Designing a minibinder against a Sphingomonas barstar domain protein

Target sequence: MSLIRLDARDWRTREQFWAALLPALGAPDWHGPNLDALYDGLVAGENRVRPPLSVEICTTTPLPAALMAYLARVGIVFEDAAHDIGLAIALRIV

Starting binder sequence: MSAKRALAYALRREIREVMRELGIPPSELDGILGESTIELAERLSEEELRERFERRLAEVRAA

Co-folded model of the target and the binder:
Amino acid sequence: MSLIRLDARDWRTREQFWAALLPALGAPDWHGPNLDALYDGLVAGENRVRPPLSVEICTTTPLPAALMAYLARVGIVFEDAAHDIGLAIALRIV
Amino acid sequence: MSAKRALAYALRREIREVMRELGIPPSELDGILGESTIELAERLSEEELRERFERRLAEVRAA
Repeated sequence: MSLIRLDARDWRTREQFWAALLPALGAPDWHGPNLDALYDGLVAGENRVRPPLSVEICTTTPLPAALMAYLARVGIVFEDAAHDIGLAIALRIV
Repeated sequence: MSAKRALAYALRREIREVMRELGIPPSELDGILGESTIELAERLSEEELRERFERRLAEVRAA
């Protein structure tokens, strides 16, 4: 089980989330910063870090509402990918 | 997983596989729909999803 912890204390935008997550996953250069590319990489095992894995997003204050909504969609993508491959993929905001 | 999201993922996977066989970069698919698959599944009916993705698949095969 791989654990990725991301420091979200200064995040306001989805671009900051992608800038942190994609390098941490070891995503290929051709992966765009979007939910479809994330799903594809998780399911196909194209990232250097492979399921089973857990991502913890660490913050000391509430994130902007738009970003929280986007992260909820990221969580759904993780759940959908985990269901498709039968391996644990989890997202937590701590 | 909702049946609509599962359908959308399967349709997208089919197009991506055809693109790979034709040597077309998968990044070309990412920009075409204007929204992610999960966002489309939130808005569109199953019929609308099939139509949207089948039209794109036909365009890819015709290229």

The target is a barstar (barnase inhibitor) domain-containing protein from Sphingomonas, and the binder is a helical miniprotein of 63 residues. All structures and binding outcomes described here are computed predictions, not measurements.

The site is mostly helical and distinctly acidic. One stretch of the target supplies Asn34, Leu35, Asp36, Ala37, Tyr39, Asp40 and Val43; another supplies Arg73, Ile76, Val77, Glu79, Asp80 and Asp84. Among the charges, Leu35, Ile76 and Val77 offer a nonpolar surface.

In the starting binder, the first helix presents Arg5, Arg12, Arg13 and Arg16 to the target's carboxylates and rests Tyr9 against target Tyr39. A loop leads to the second helix, where binder Thr37 hydrogen-bonds to target Asp36, Ile38 meets target Ile76, and Glu39 and Glu42 pair with target Arg73. Each variant is built on the best design so far, called the current lead.

1. The first variant is R5Y, and its predicted binding is weaker than that of the starting design. Binder Arg5 lies against target Ile76 and Asp80 and forms a salt bridge with the latter. Tyrosine cannot supply that charge, which may explain the loss, but the variant has no reliable modelled placement to inspect. Arg5 stays.

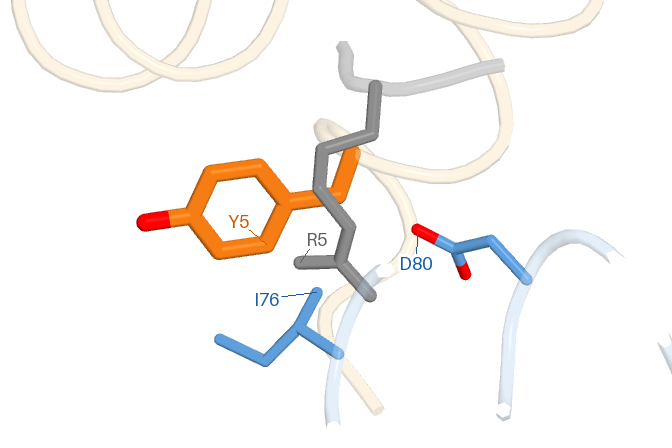
R5Y near target Ile76 and Asp80, with the old side chain in gray, the new one in orange and target residues in blue. Throughout, dashed lines are the polar contacts of just the one model drawn; the discussion ignores those that don't recur across predictions.

2. M1W, R5E and T37F versus the current lead: a large predicted advantage to the lead. Beforehand, binder Met1 touches target Asp80 and His83, Arg5 pairs with target Asp80, and Thr37 hydrogen-bonds to target Asp36. The new contacts are uncertain. Glutamate probably repels Asp80, and phenylalanine lacks threonine's hydroxyl, but these effects cannot be separated. The changes are dropped.

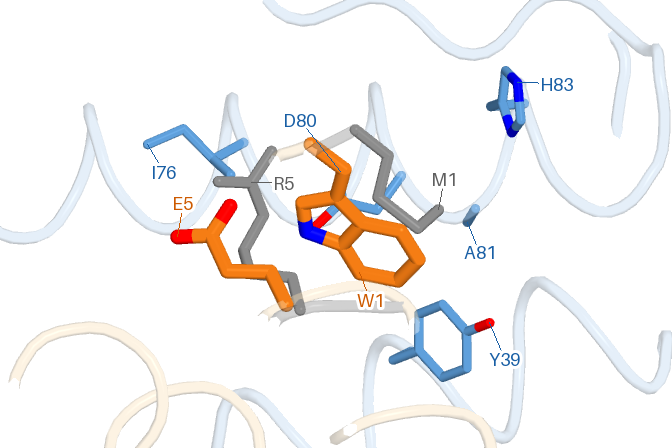
M1W and R5E, laid onto the earlier design's pose, near target Ile76, Asp80 and His83.

3. Against the current lead, D30P roughly ties on predicted affinity. Binder Asp30, in the loop, only grazes target Gly32, Asn34 and Ala37, and proline just brushes Asn34, so there seems little to lose. Elsewhere, binder Ile38 gains contact with target Arg73 while Glu39 loses its salt bridge to that residue. The lead is unchanged.

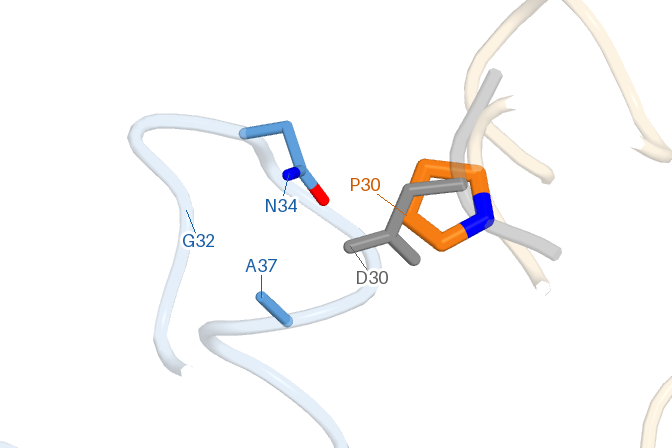
D30P beside target Gly32, Asn34 and Ala37.

4. S36D appears to have little effect on modelled binding. Binder Ser36, just before the second helix, rests on target Leu35. Aspartate contacts target Leu35 and Asp36 and hydrogen-bonds to their backbone, but also brings its negative charge close to that of target Asp36. The new bonds and the repulsion may roughly cancel. The lead retains serine.

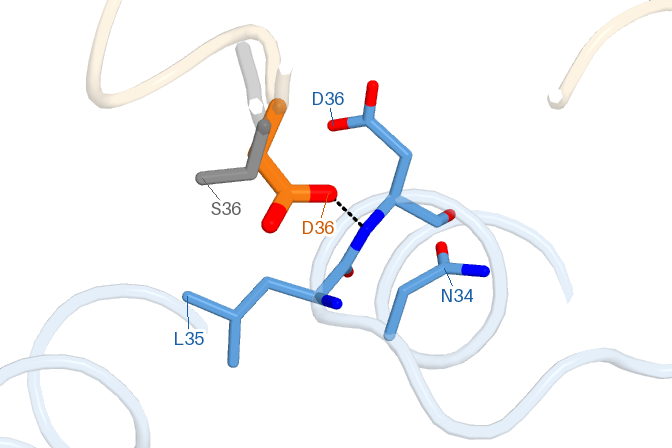
S36D beside target Asn34, Leu35 and Asp36.

5. With I38L, predicted binding holds steady versus the current lead. Binder Ile38 touches target Ile76, whereas leucine reaches target Arg73 as well. Meanwhile binder Glu39 loses both its packing and its salt bridge with Arg73. This looks like one interaction traded for another, and the change is not kept.

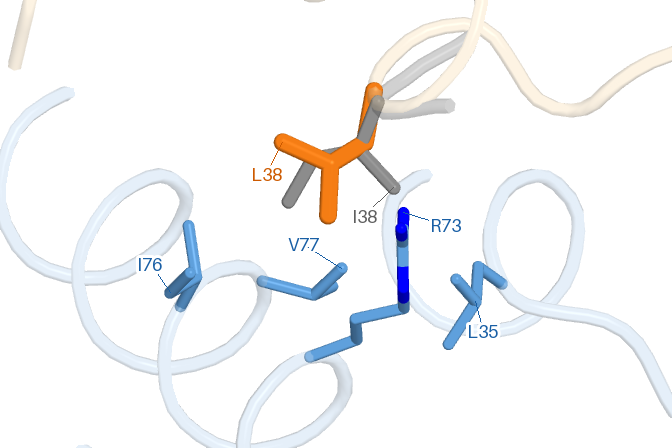
I38L among target Leu35, Arg73, Ile76 and Val77.

6. Next comes R12H with P26L and E35R, whose computed binding is weaker than the current lead's. Binder Arg12 forms salt bridges with target Asp36 and Asp40; in the loop, Pro26 rests on target Trp30 and Glu35 skims target Asp36. The variant cannot be placed with confidence. Histidine, shorter and mostly neutral, is a plausible culprit, although the loop changes may contribute. None is retained.

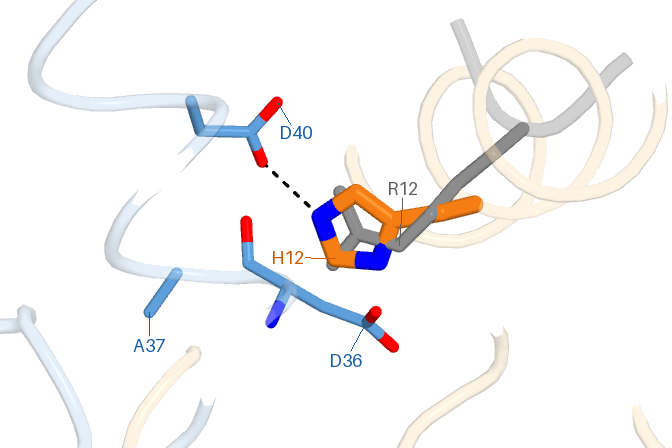
R12H near target Asp36, Ala37 and Asp40.

7. Y9R versus the current lead is a tie in predicted binding. Binder Tyr9 lies against target Tyr39 and Asp80 and hydrogen-bonds to Asp80. Arginine preserves the packing and makes a salt bridge instead. Binder Thr37 and Ile38 gain contact with target Asp36 and Arg73 respectively, but binder Arg13 loses its bridge to target Asp84. Extra positive charge is evidently no automatic gain on an acidic surface, and Tyr9 stays.

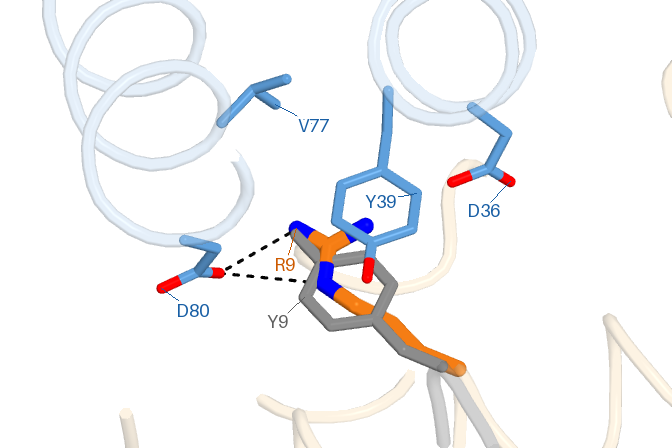
Y9R with target Asp36, Tyr39, Val77 and Asp80.

8. Against the current lead, Y9K ties on expected affinity. Lysine also keeps tyrosine's contacts with target Tyr39 and Asp80 and pairs with the carboxylate. The same shifts occur elsewhere, and binder Met1 additionally leaves target His83. A long aliphatic stem can apparently stand in for the ring without improving on it. The lead stands.

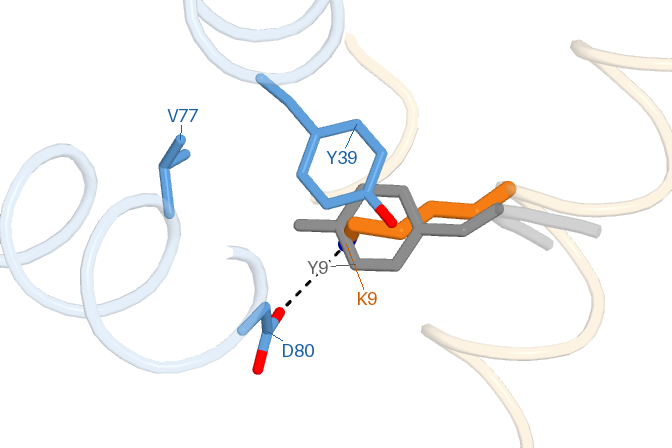
Y9K with target Tyr39, Val77 and Asp80.

9. M1H, S36D and I38V together appear to improve modelled binding. At the binder's tip, histidine keeps methionine's contact with target His83 but not with Asp80. Binder Asp36 again adds hydrogen bonds to the backbone of target Leu35 and Asp36, at the start of a helix, where free amide groups generally welcome a carboxylate. Val38 touches target Arg73 as well as Ile76, while binder Arg13 loses its bridge to target Asp84. Since S36D alone ties, the gain seems to need at least one of its companions. All three changes enter the current lead.

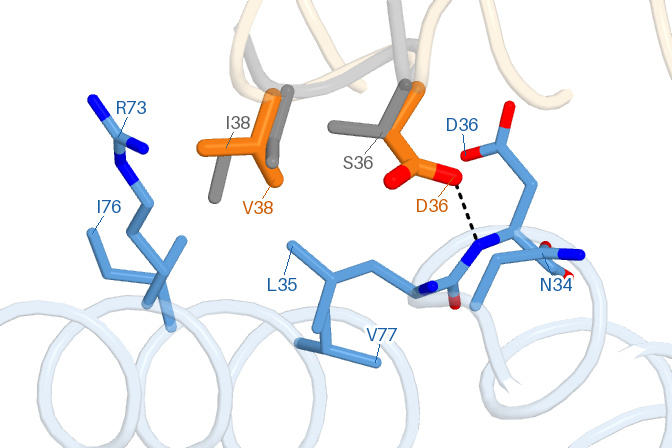
I38V and S36D near target Leu35, Asp36, Arg73 and Ile76.

10. With H1M, D30M and V38A, predicted binding deteriorates versus the current lead. Binder Met1 regains target Asp80, and position 30 exchanges a hydrogen bond to target Asn34 for contact with target Ala37. Ala38 loses valine's hold on target Arg73 and Ile76. In addition, binder Glu42 loses its bridge to Arg73, and binder Asp36 its packing against target Asp36. Alanine may be too small for the nonpolar patch, though it is not tested alone. The variant is set aside.

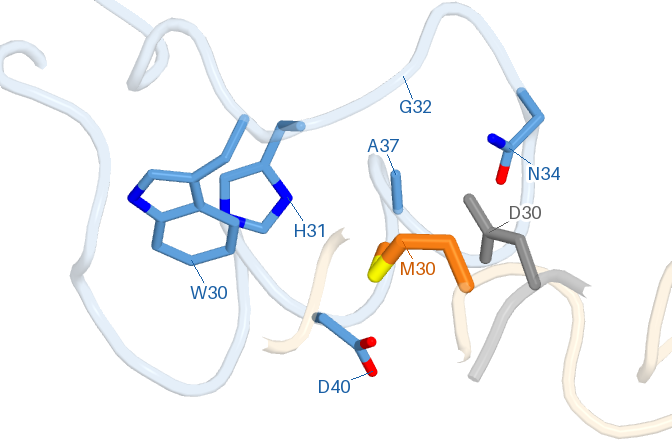
D30M near target Trp30, Asn34, Ala37 and Asp40.

11. Here the variant is Y9R with D30M and T37L, and its predicted binding is far weaker than the current lead's. In the lead, binder Tyr9, Asp30 and Thr37 hydrogen-bond to target Asp80, Asn34 and Asp36 respectively; no dependable arrangement emerges for their replacements. Y9R alone is tolerated in the starting design, so suspicion falls on the other changes, both of which replace a hydrogen-bonding side chain with a nonpolar one. Nothing carries forward.

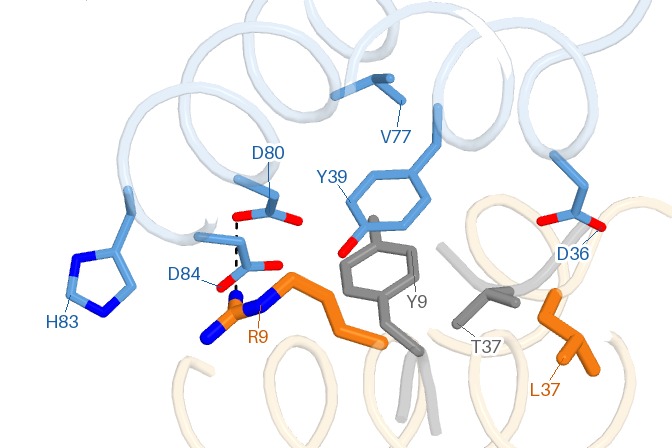
Y9R and T37L near target Asp36, Tyr39 and Asp80.

12. R5Y, L29M and D30P versus the current lead: the predicted advantage goes to the variant. Binder Tyr5 keeps contact with target Ile76 but gives up arginine's bridge to Asp80. Met29 grazes target Asp40, where leucine has no lasting contact, and Pro30 trades the hydrogen bond to target Asn34 for packing against target Asp36 and Ala37. Binder Arg13 recovers its bridge to target Asp84, and Val38 reaches target Leu35. Lost are binder Tyr9's hydrogen bond to target Asp80, Arg16's bridge to target Glu46 and Pro26's contact with target Trp30. Proline may steady the loop, but in the starting design D30P ties and R5Y loses, so their value seems to depend on the surrounding sequence. This variant becomes the current lead.

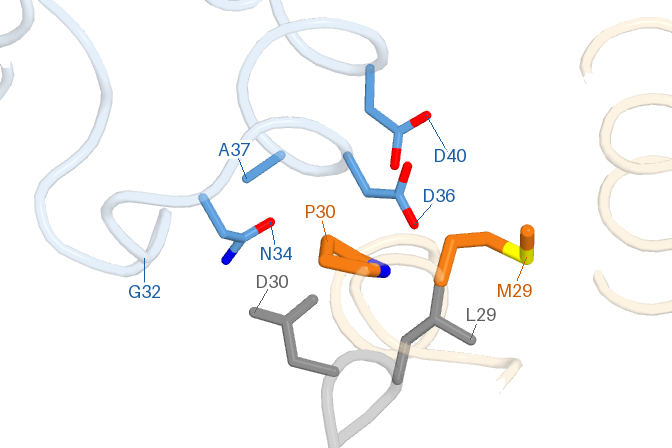
D30P and L29M near target Asn34, Asp36, Ala37 and Asp40.

13. Against the current lead, the variant with D36I, T37R and V38L loses heavily on predicted affinity. In the lead, binder Asp36 bonds to the target backbone, Thr37 bonds to target Asp36, and Val38 nestles among target Leu35, Arg73, Ile76 and Val77. The variant's position on the target is unresolved. Leucine at 38 is tolerated in the starting design, so removing the neighboring carboxylate and hydroxyl is the likelier cause. The lead is kept.

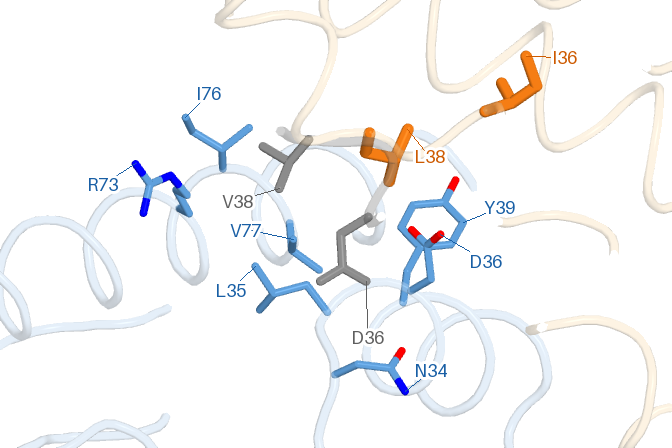
V38L and D36I, laid onto the earlier design's pose, near target Leu35, Asp36, Arg73 and Ile76.

14. Y9I, S27V and D36K appear to impair modelled binding severely. They replace binder Tyr9 against target Tyr39 and Asp80, Ser27 against target Trp30, and Asp36 against the target backbone. No trustworthy new contacts can be read. Lysine might seem suited to an acidic site, yet it cannot accept hydrogen bonds from backbone amides, and isoleucine may lack the reach needed at position 9. All three changes are discarded.

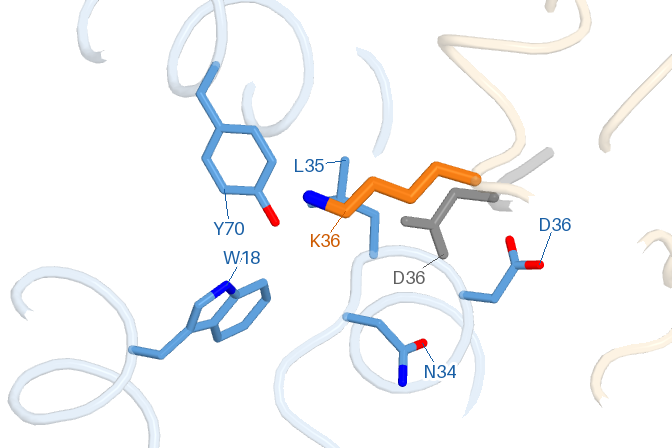
D36K, laid onto the earlier design's pose, near target Asn34, Leu35 and Asp36.

15. With A6N, Y9S and M29L, predicted binding deteriorates sharply versus the current lead. Binder Ala6 and Met29 make only glancing contact with target Asp80 and Asp40 respectively, whereas Tyr9 sits against target Tyr39 and Asp80. The variant's binding geometry is uncertain, but serine is probably too short to fill the ring's place. The other changes may share the blame, and the lead stays.

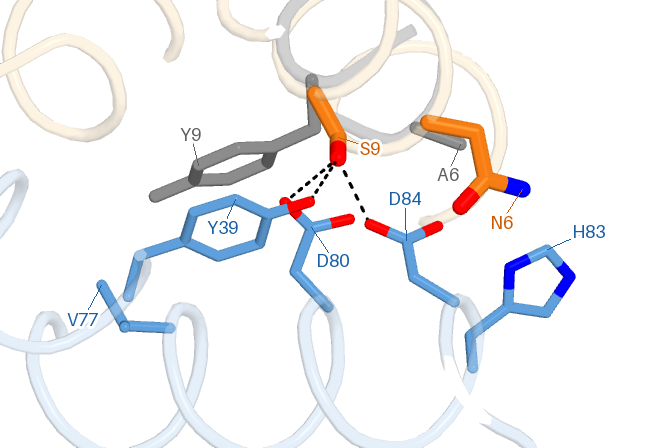
Y9S and A6N near target Tyr39, Asp80 and Asp84.

16. The V60I variant is assessed next, and its computed binding is stronger than the current lead's. Position 60 lies in the binder's third helix, where neither valine nor isoleucine makes sustained contact with the target. Binder Arg16 loses its salt bridge to target Asp40, so the contacts do not explain the gain. Better packing within the binder is one possibility. Ile60 joins the current lead.

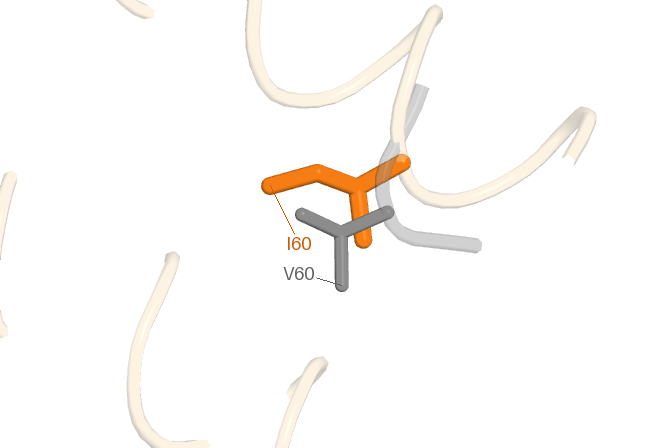
V60I, with no target residue close enough to be drawn.

17. R12F, D36S and E42D versus the current lead: a large predicted advantage to the lead. Binder Phe12 touches target Asp36 and Tyr39 but cannot reproduce arginine's bridges to target Asp36 and Asp40. Ser36 loses aspartate's hydrogen bonds to the target backbone, while Asp42 preserves glutamate's bridge to target Arg73. The binder shifts: its Pro30 leaves target Asp36 and Ala37, and its Gly31 loses a backbone hydrogen bond to target Asp36. Disruption of this polar network probably accounts for the loss, and the variant is dropped.

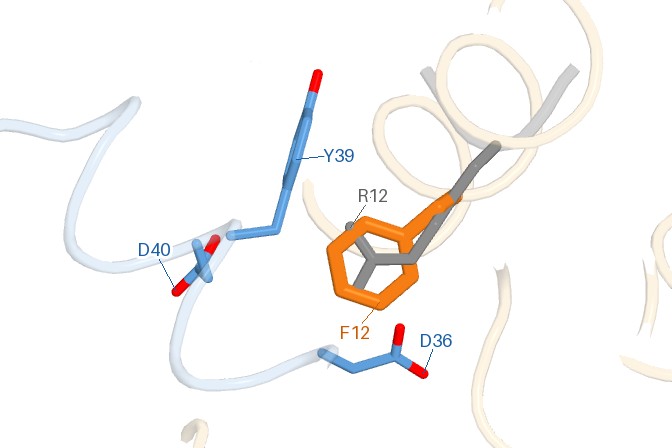
R12F near target Asp36, Tyr39 and Asp40.

The best design is variant 16, which carries M1H, R5Y, L29M, D30P, S36D, I38V and V60I. It is predicted to bind far better than the starting design, and its interface is modelled with confidence.

Final binder sequence: HSAKYALAYALRREIREVMRELGIPPSEMPGILGEDTVELAERLSEEELRERFERRLAEIRAA

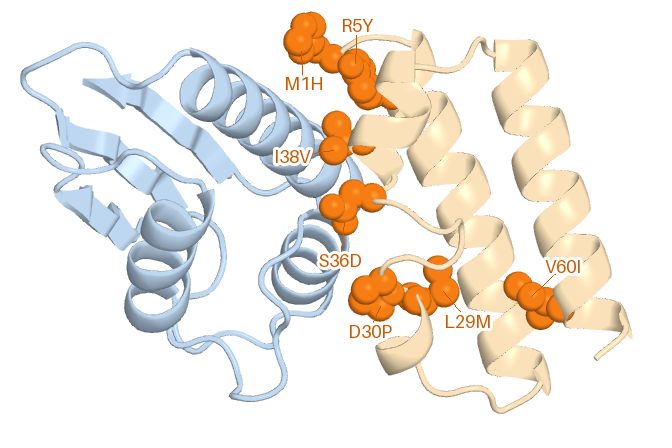
The final complex, with the target in pale blue, the binder in pale orange and side chains that differ from the start as orange spheres.

The predictions favor a binder that surrounds target Asp36 with well-placed partners. Binder Arg12 bridges it and target Asp40, Thr37 and the Gly31 backbone hydrogen-bond to it, and Pro30 lies against it. The binder's own Asp36 bonds to the adjacent target backbone despite the like charge. This suggests a long cation at position 12, a hydrogen bond acceptor at 36 and a small hydroxyl-bearing side chain at 37.

Around that center, the models favor a branched nonpolar residue at binder position 38 for target Leu35, Ile76 and Val77, and an aromatic or long side chain at 9 for target Tyr39 and Asp80. Binder Tyr5 covers target Ile76, though it succeeds only alongside other changes. Binder Arg13 and Glu42 complement target Asp84 and Arg73 respectively.

The predictions disfavor variants that remove Arg12, put a bulky residue at 37, place isoleucine or lysine at 36, shorten position 9 to isoleucine or serine, or trim 38 to alanine. These warnings all come from combined changes, so each marks a likely risk whose individual cost is unknown.